# Antibody replacements against a bacterial cold-shock protein

The target was a bacterial cold-shock protein: MAVGIVKWFNDEKGWGFIKQEAGPDVFVHYSQISGDGRRRLIENETVEFEIKEGPKGLQAINVVRGEAS

The starting antibody Fv, numbered sequentially along each chain: VH: EVQLQQFGAELVKPGASVKISCKASGYTFTSYYMDWVKQSHGKSLEWIGDIDAGDSGIVYNQKFKGKATLTVDKSSSTAYMELRSLTSEDTAIYYCARKKDFTLDHWGQGTSVTVSS VL: DIVMTQSPSSLSVSAGEKVTMSCKSSQSLLDIFNGKNQLAWYQQKPGQPPKLLISGASTRESGVPDRFTGSGSGTDFTLTISSVQAEDLAVYYCQNALELPLTFGAGTKLELK

Backbone model:
Amino acid sequence: MAVGIVKWFNDEKGWGFIKQEAGPDVFVHYSQISGDGRRRLIENETVEFEIKEGPKGLQAINVVRGEAS
Amino acid sequence: EVQLQQFGAELVKPGASVKISCKASGYTFTSYYMDWVKQSHGKSLEWIGDIDAGDSGIVYNQKFKGKATLTVDKSSSTAYMELRSLTSEDTAIYYCARKKDFTLDHWGQGTSVTVSS
Amino acid sequence: DIVMTQSPSSLSVSAGEKVTMSCKSSQSLLDIFNGKNQLAWYQQKPGQPPKLLISGASTRESGVPDRFTGSGSGTDFTLTISSVQAEDLAVYYCQNALELPLTFGAGTKLELK
């Protein structure tokens, strides 16, 4: 499990990037966001996730939105 | 038992505005987008836009910017769409629909808006 | 915007027959990030709102009978009803579910002979 901050998320396309504490930015697609309802992320939101190598680089999977603080 | 309640008809004059409502029940209203769709008689469906019922963030179809205004009232679990500067081309049935990802999984019964002089 | 083109505009068939209808998109609906074709099908019976039948090109929504099958990929998609029943008389719409704005085809009207 990694922790990062949402760098940006495009609501029209359904994907964006997560900034890690160390290492490269990680791509996130809405289909990897856990939960029911709207699946999107908000800039600067804290998330927990796993990293997987995808066809276009690192991808986040099993993304869980953190509690707001 | 997700339900989206709309009322059936509005008759309005050209140049006026109309505000139509969509009351949601059976789910956590603030956890979903609410979308609006226009269906003109004998025509296809046109997506107007969506509103995040939690934070009121909106995405409009560019075609409907300036025509439609989307709002929500969280306390009553109700979404609203206001149509301004009405013309005969706005005569249609307007549906609210709950968005799940990029599909519309539950729809209201529609509100028929008729614009006549 | 992604343009959705459906054909034919109408079909007239006998009860029990197999029906196929086509939906084409102006650009690929393949979501390269998850490998899914993001295409939805809706059924609209007279006097009713549309009802979601199929998402992801081929995934039936809960409560949708097995006789409804979605298939296709990229830009070419098909809805098949294996044995048409009277309650299937409706207009069927496909929808781009890849990105906003959501866009719909003009519909295929299914009628019983």

All structures here were modeled rather than measured, so read every effect on binding as a prediction.

## Candidate 1

Heavy-chain Y32F altered a CDR-H1 tyrosine that hydrogen-bonded to target Asp36 and rested against Gly37. The replacement was predicted to be harmless. Phe32 kept the Gly37 contact but lost the hydrogen bond, suggesting that the hydroxyl contributed little.

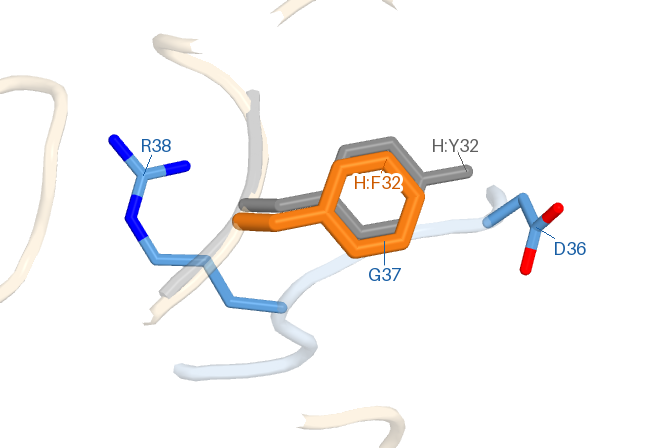
Heavy-chain Y32F, with the old side chain gray, the new one orange, and target Asp36, Gly37 and Arg38 blue. In every panel, a dashed line is a polar contact in that particular model; the text goes by what most predictions agree on, which may be fewer bonds.

## Candidate 2

Heavy-chain D52E and F102L came together. Asp52 in CDR-H2 had formed salt bridges with target Arg38 and Arg40, while Phe102 in CDR-H3 lay against Glu12, Gly14 and Tyr30. Predicted binding was about unchanged. The pose shifted, pairing Glu52 with target Arg39 and Arg65 and bringing Leu102 to Arg38, so new contacts may have offset lost ones.

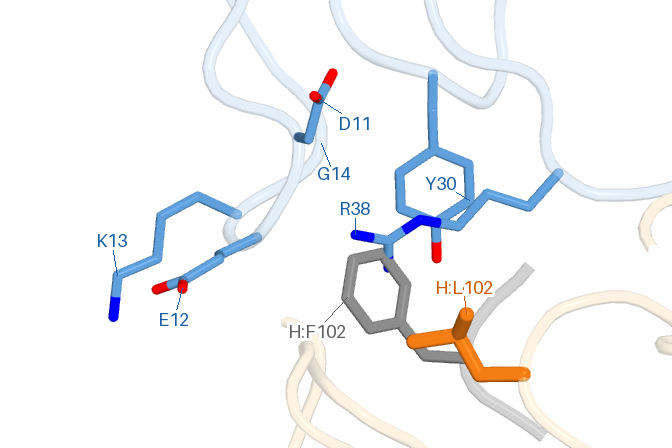
Heavy-chain F102L with target Asp11, Glu12, Lys13, Gly14, Tyr30 and Arg38.

## Candidate 3

Heavy-chain D101E lengthened a CDR-H3 acid that touched target Tyr30 and paired with Arg39. This was predicted to be harmless. Glu101 preserved both interactions, so the site apparently had room for a longer carboxylate side chain.

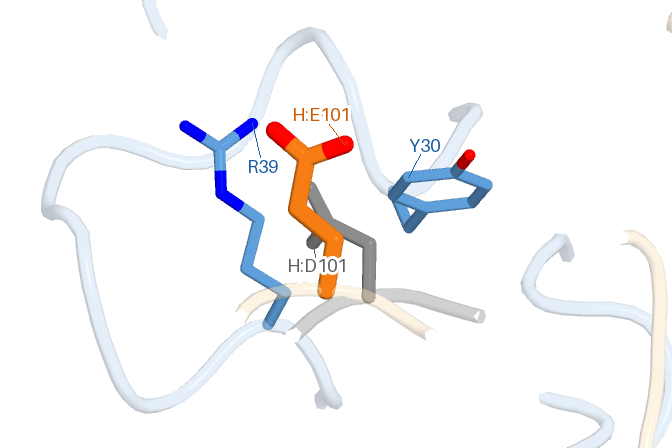
Heavy-chain D101E with target Tyr30 and Arg39.

## Candidate 4

Light-chain D31V and N34K changed CDR-L1, where Asp31 hydrogen-bonded to target His29 and Asn34 grazed His29 and Ser31. The candidate was a far poorer predicted binder, with no reliable placement on the target. Valine cannot make that side-chain hydrogen bond, and lysine adds length and positive charge; either might have been responsible.

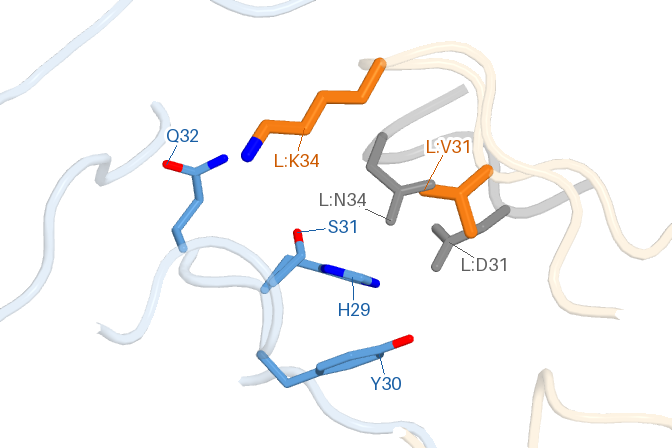
Light-chain D31V and N34K, overlaid on the earlier pose, with target His29, Tyr30, Ser31 and Gln32.

## Candidate 5

Heavy-chain G57K added a side chain at a CDR-H2 position with no steady target contact. It was predicted to strengthen binding and became the current lead. Lys57 formed a salt bridge with target Asp11, although it also approached the like-charged Arg40. A polar group able to reach Asp11 probably explained the gain.

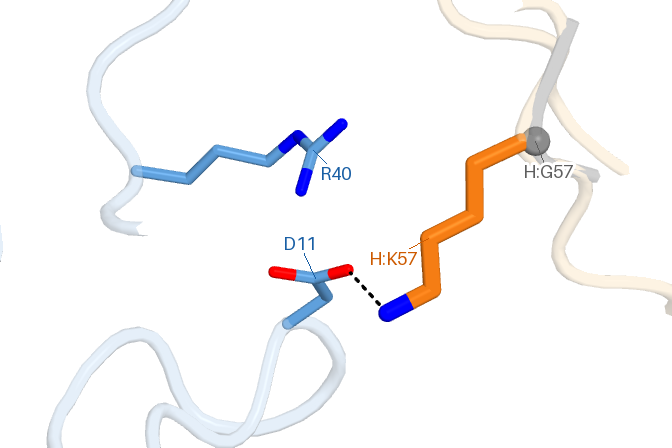
Heavy-chain G57K with target Asp11 and Arg40.

## Candidate 6

Heavy-chain T30Q and K100S replaced Thr30, whose backbone hydrogen-bonded to target Arg38, and Lys100, which brushed Asp36. The pair was predicted to be harmless. Gln30 retained the backbone bond and Ser100 only skimmed Gly37, so neither original side chain seemed essential.

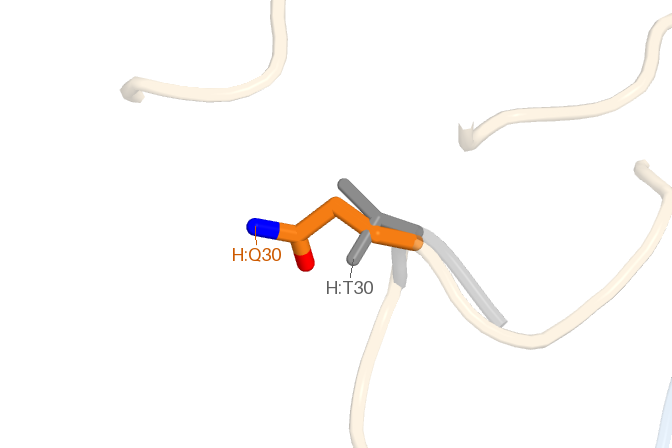
Heavy-chain T30Q, with no target residue near enough to draw.

## Candidate 7

Heavy-chain D52W accompanied light-chain E99D. Asp52 had paired with target Arg38 and Arg40, and Glu99 in CDR-L3 with Lys13. This candidate was expected to be a weaker binder than the current lead. Asp99 kept its salt bridge, whereas Trp52 merely leaned on Arg38. Losing the acid beside the arginines was the likelier cause, though neither replacement was tested alone.

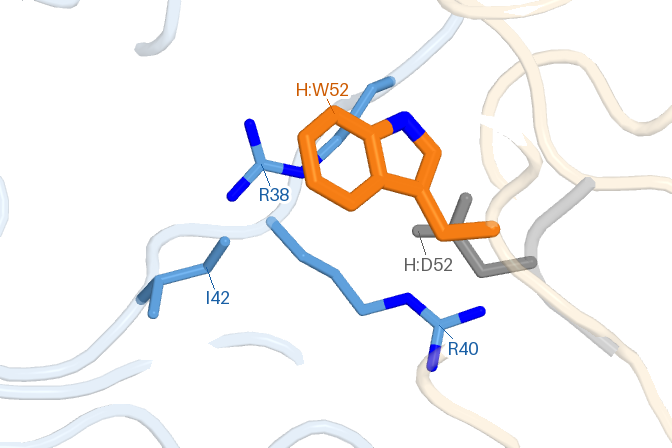
Heavy-chain D52W with target Arg38, Arg40 and Ile42.

## Candidate 8

Heavy-chain V59E replaced a CDR-H2 valine lying against target Glu12. Predicted binding stayed about level. Glu59 sat near the acidic target residues Asp11 and Glu12, and the contacts did not explain why this cost so little.

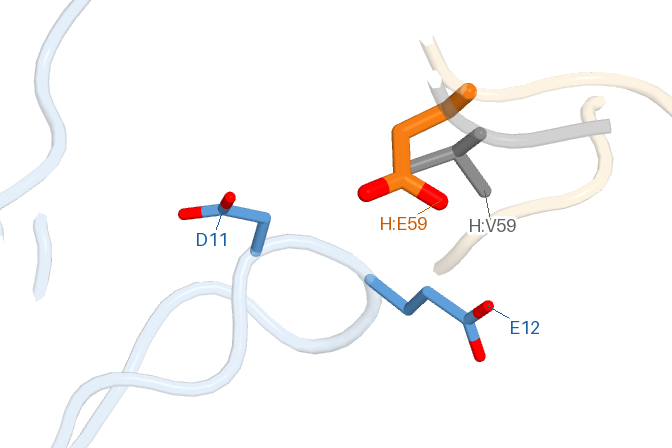
Heavy-chain V59E with target Asp11 and Glu12.

## Candidate 9

Heavy-chain Y32L and D101T changed the tyrosine beside target Asp36 and Gly37 and the aspartate contacting Tyr30 and Arg39. Together they were predicted to be very harmful, and no dependable pose emerged. The harmless replacements in candidates 1 and 3 had preserved the ring and the charge, respectively, so losing either or both may have mattered.

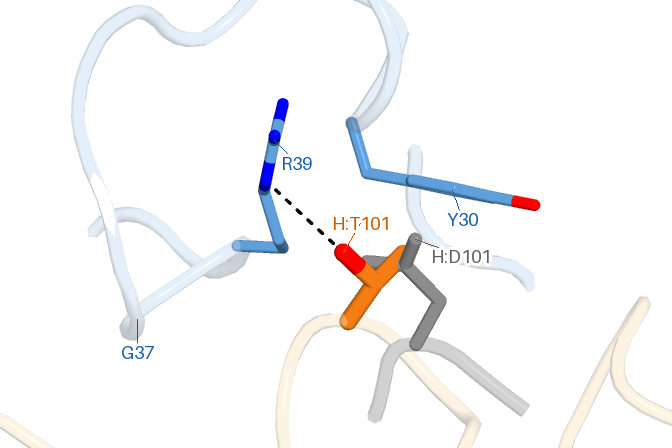
Heavy-chain D101T with target Tyr30, Gly37 and Arg39.

## Candidate 10

Heavy-chain G54R and K99R replaced a CDR-H2 glycine that grazed target Arg38 and a CDR-H3 lysine without steady target contact. The result was a better predicted binder and became the current lead. Arg54 lay along Arg38, with its charge near Arg38 and Arg65, while Arg99 still made no steady contact. Added packing may have outweighed repulsion, but neither replacement could be credited separately.

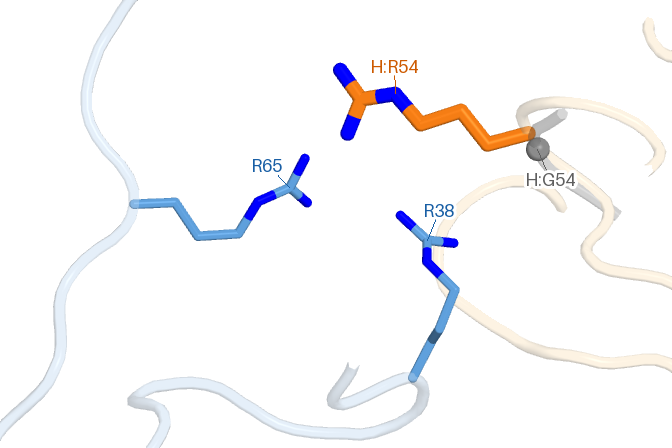
Heavy-chain G54R with target Arg38 and Arg65.

## Candidate 11

Heavy-chain K57R was combined with light-chain D31Y. Lys57 had paired with target Asp11 and touched Arg40, while Asp31 hydrogen-bonded to His29. The combination was predicted to weaken binding. Arg57 kept the salt bridge but lost the Arg40 contact. Tyr31 touched His29 without a hydrogen bond, and light-chain Phe33 lost contact with that histidine. As in candidate 4, removing Asp31 was a plausible but unisolated cause.

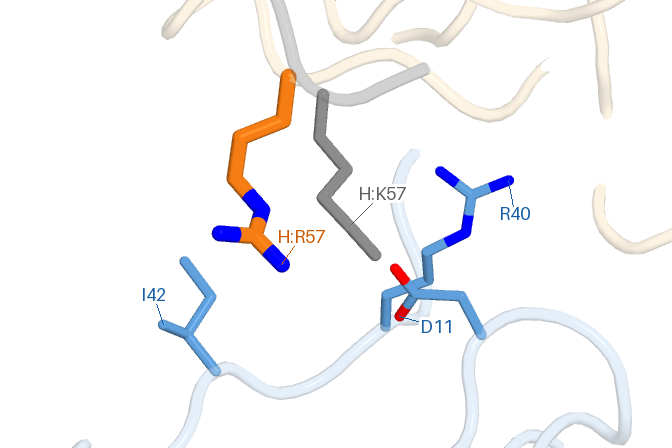
Heavy-chain K57R with target Asp11, Arg40 and Ile42.

## Candidate 12

Light-chain N34D changed a residue in glancing contact with target His29, Tyr30 and Ser31. The replacement was predicted to be neutral. Asp34 settled against His29, but light-chain Gln38 lost its hydrogen bond to target Tyr30, perhaps an even trade.

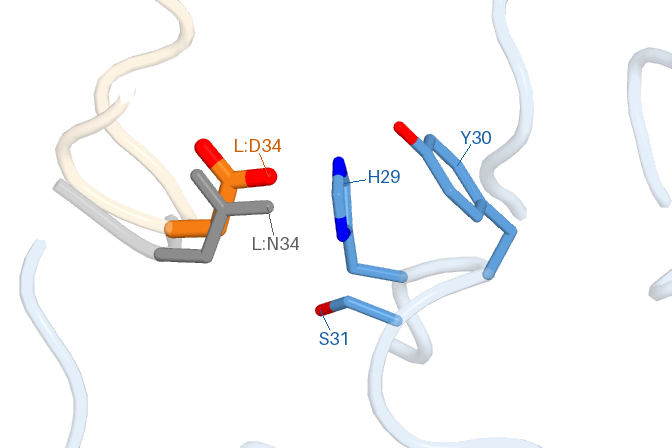
Light-chain N34D with target His29, Tyr30 and Ser31.

## Candidate 13

Heavy-chain Y33G removed a CDR-H1 ring that lay against target Arg38 and Arg40. This candidate was expected to be a stronger binder and became the current lead. Gly33 scarcely reached Arg38, which exchanged its salt bridge with heavy-chain Asp52 for one with Asp50. Heavy-chain Arg54 no longer had its charge near Arg38 and gained contact with target Ile42, while heavy-chain Tyr32 hydrogen-bonded to Asp36. Removing the ring probably let Arg38 settle more favorably.

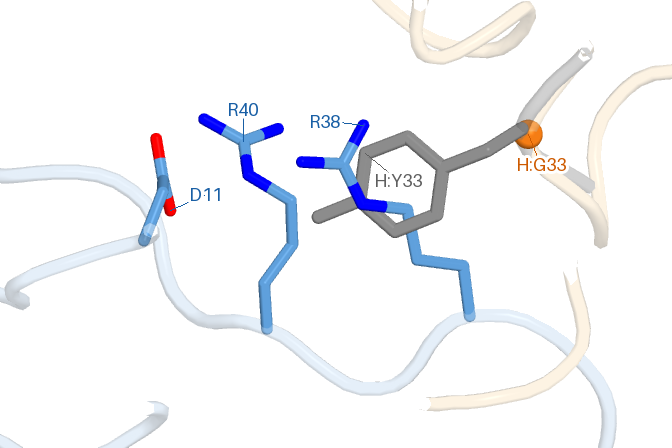
Heavy-chain Y33G with target Asp11, Arg38 and Arg40.

## Candidate 14

Light-chain L30F enlarged a CDR-L1 residue with no steady target contact. It was predicted to be harmless. Nearby, light-chain Ile32 gained contact with target Lys56, and Asn34 with His29. Phe30 itself stayed off the interface, which probably explained the tolerance.

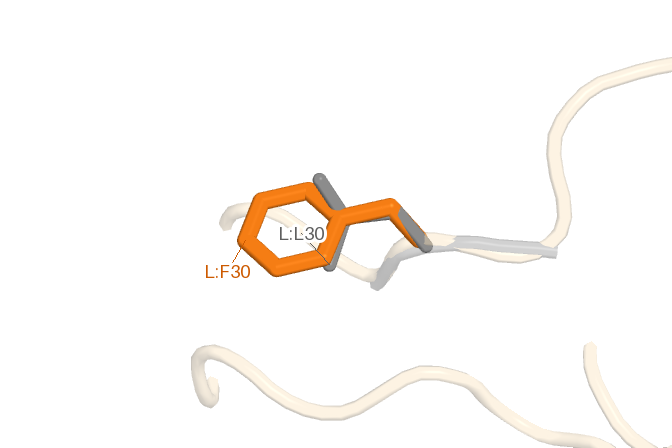
Light-chain L30F, with no target residue within drawing range.

## Candidate 15

Heavy-chain K57N replaced the lysine that paired with target Asp11 and touched Arg40. Predicted binding hardly moved. Asn57 hydrogen-bonded to Asp11 and still touched Arg40, although heavy-chain Arg54 lost its contacts with target Ile42 and Glu45. A neutral polar partner for Asp11 apparently sufficed.

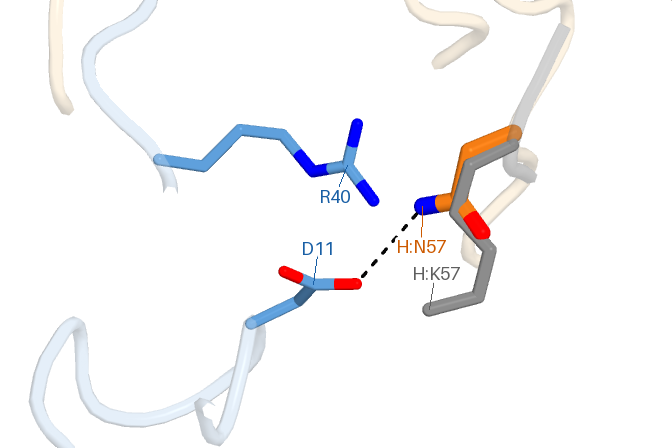
Heavy-chain K57N with target Asp11 and Arg40.

## Candidate 16

Heavy-chain F102L, now alone, replaced the ring lying against target Gly14 and Tyr30. It was predicted to weaken binding greatly. Leu102 touched Tyr30 but no longer Gly14, and heavy-chain Arg54 and Asp55 lost contact with target Ile42. This pose probably needed the flat ring to cover the glycine. Candidate 2 had tolerated leucine, but in an earlier background, alongside D52E and in a shifted pose.

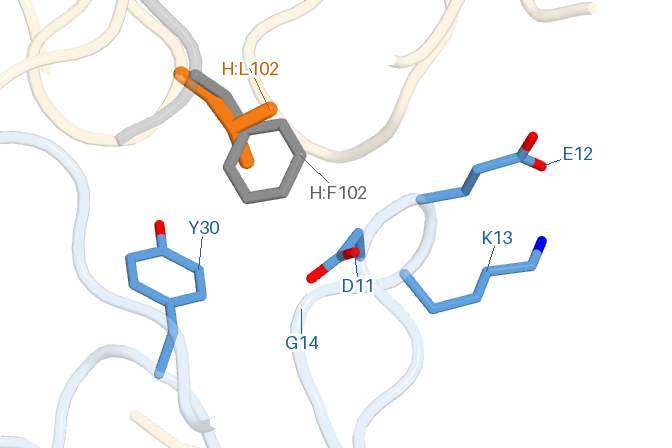
Heavy-chain F102L with target Asp11, Glu12, Lys13, Gly14 and Tyr30.

## Candidate 17

Heavy-chain D101N and F102T altered neighbors in CDR-H3. Asp101 had touched target Tyr30, hydrogen-bonded to the Gly37 and Arg39 backbones and formed a salt bridge with Arg39; Phe102 covered Gly14 and Tyr30. The candidate was a much poorer predicted binder. Asn101 hydrogen-bonded to Arg39 without the charge pairing, and Thr102 touched only Tyr30. Given candidate 16, losing the ring might have been enough, leaving the acid's contribution uncertain.

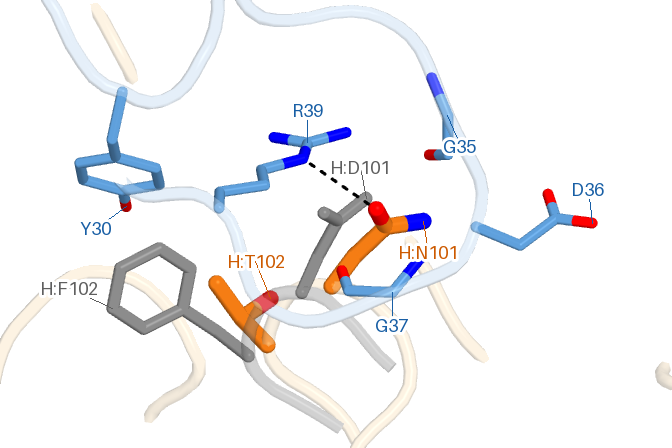
Heavy-chain D101N and F102T, with the earlier binder overlaid on the new pose, near target Tyr30, Gly35, Asp36, Gly37 and Arg39.

## The final design

Candidate 13 was the best overall, carrying heavy-chain Y33G, G54R, G57K and K99R. It was a far better predicted binder than the starting antibody, with a confidently modeled interface.

Its sequence: VH: EVQLQQFGAELVKPGASVKISCKASGYTFTSYGMDWVKQSHGKSLEWIGDIDARDSKIVYNQKFKGKATLTVDKSSSTAYMELRSLTSEDTAIYYCARRKDFTLDHWGQGTSVTVSS VL: DIVMTQSPSSLSVSAGEKVTMSCKSSQSLLDIFNGKNQLAWYQQKPGQPPKLLISGASTRESGVPDRFTGSGSGTDFTLTISSVQAEDLAVYYCQNALELPLTFGAGTKLELK

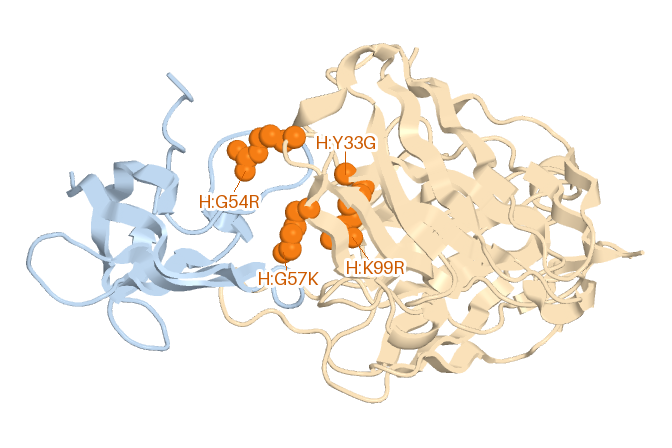
The final complex, with the target pale blue, the binder pale orange, and side chains differing from the start as orange spheres.

## What the predictions favored

Against target Gly14 and Tyr30, the predictions favored an aromatic ring at heavy-chain 102. The target's arginine-rich loop suited acids: heavy-chain Asp50 for Arg38, Asp52 and Asp55 for Arg40, and Asp or Glu at 101 for Arg39. Glycine at heavy-chain 33 appeared to make room for Arg38, while Tyr or Phe at 32 covered Gly37.

At heavy-chain 57, Lys or Asn served as a partner for target Asp11. Heavy-chain Arg54, favored together with Arg99, ultimately reached target Ile42 and Glu45. In the light chain, Asp31 and Phe33 met target His29, an acid at 99 paired with Lys13, and Leu100 held Glu12.

The predictions argued against shrinking heavy-chain Phe102 in this pose or restoring Tyr33. Removing the acid at heavy-chain 52 or 101, or at light-chain 31, also looked risky, although each was tested only alongside another replacement.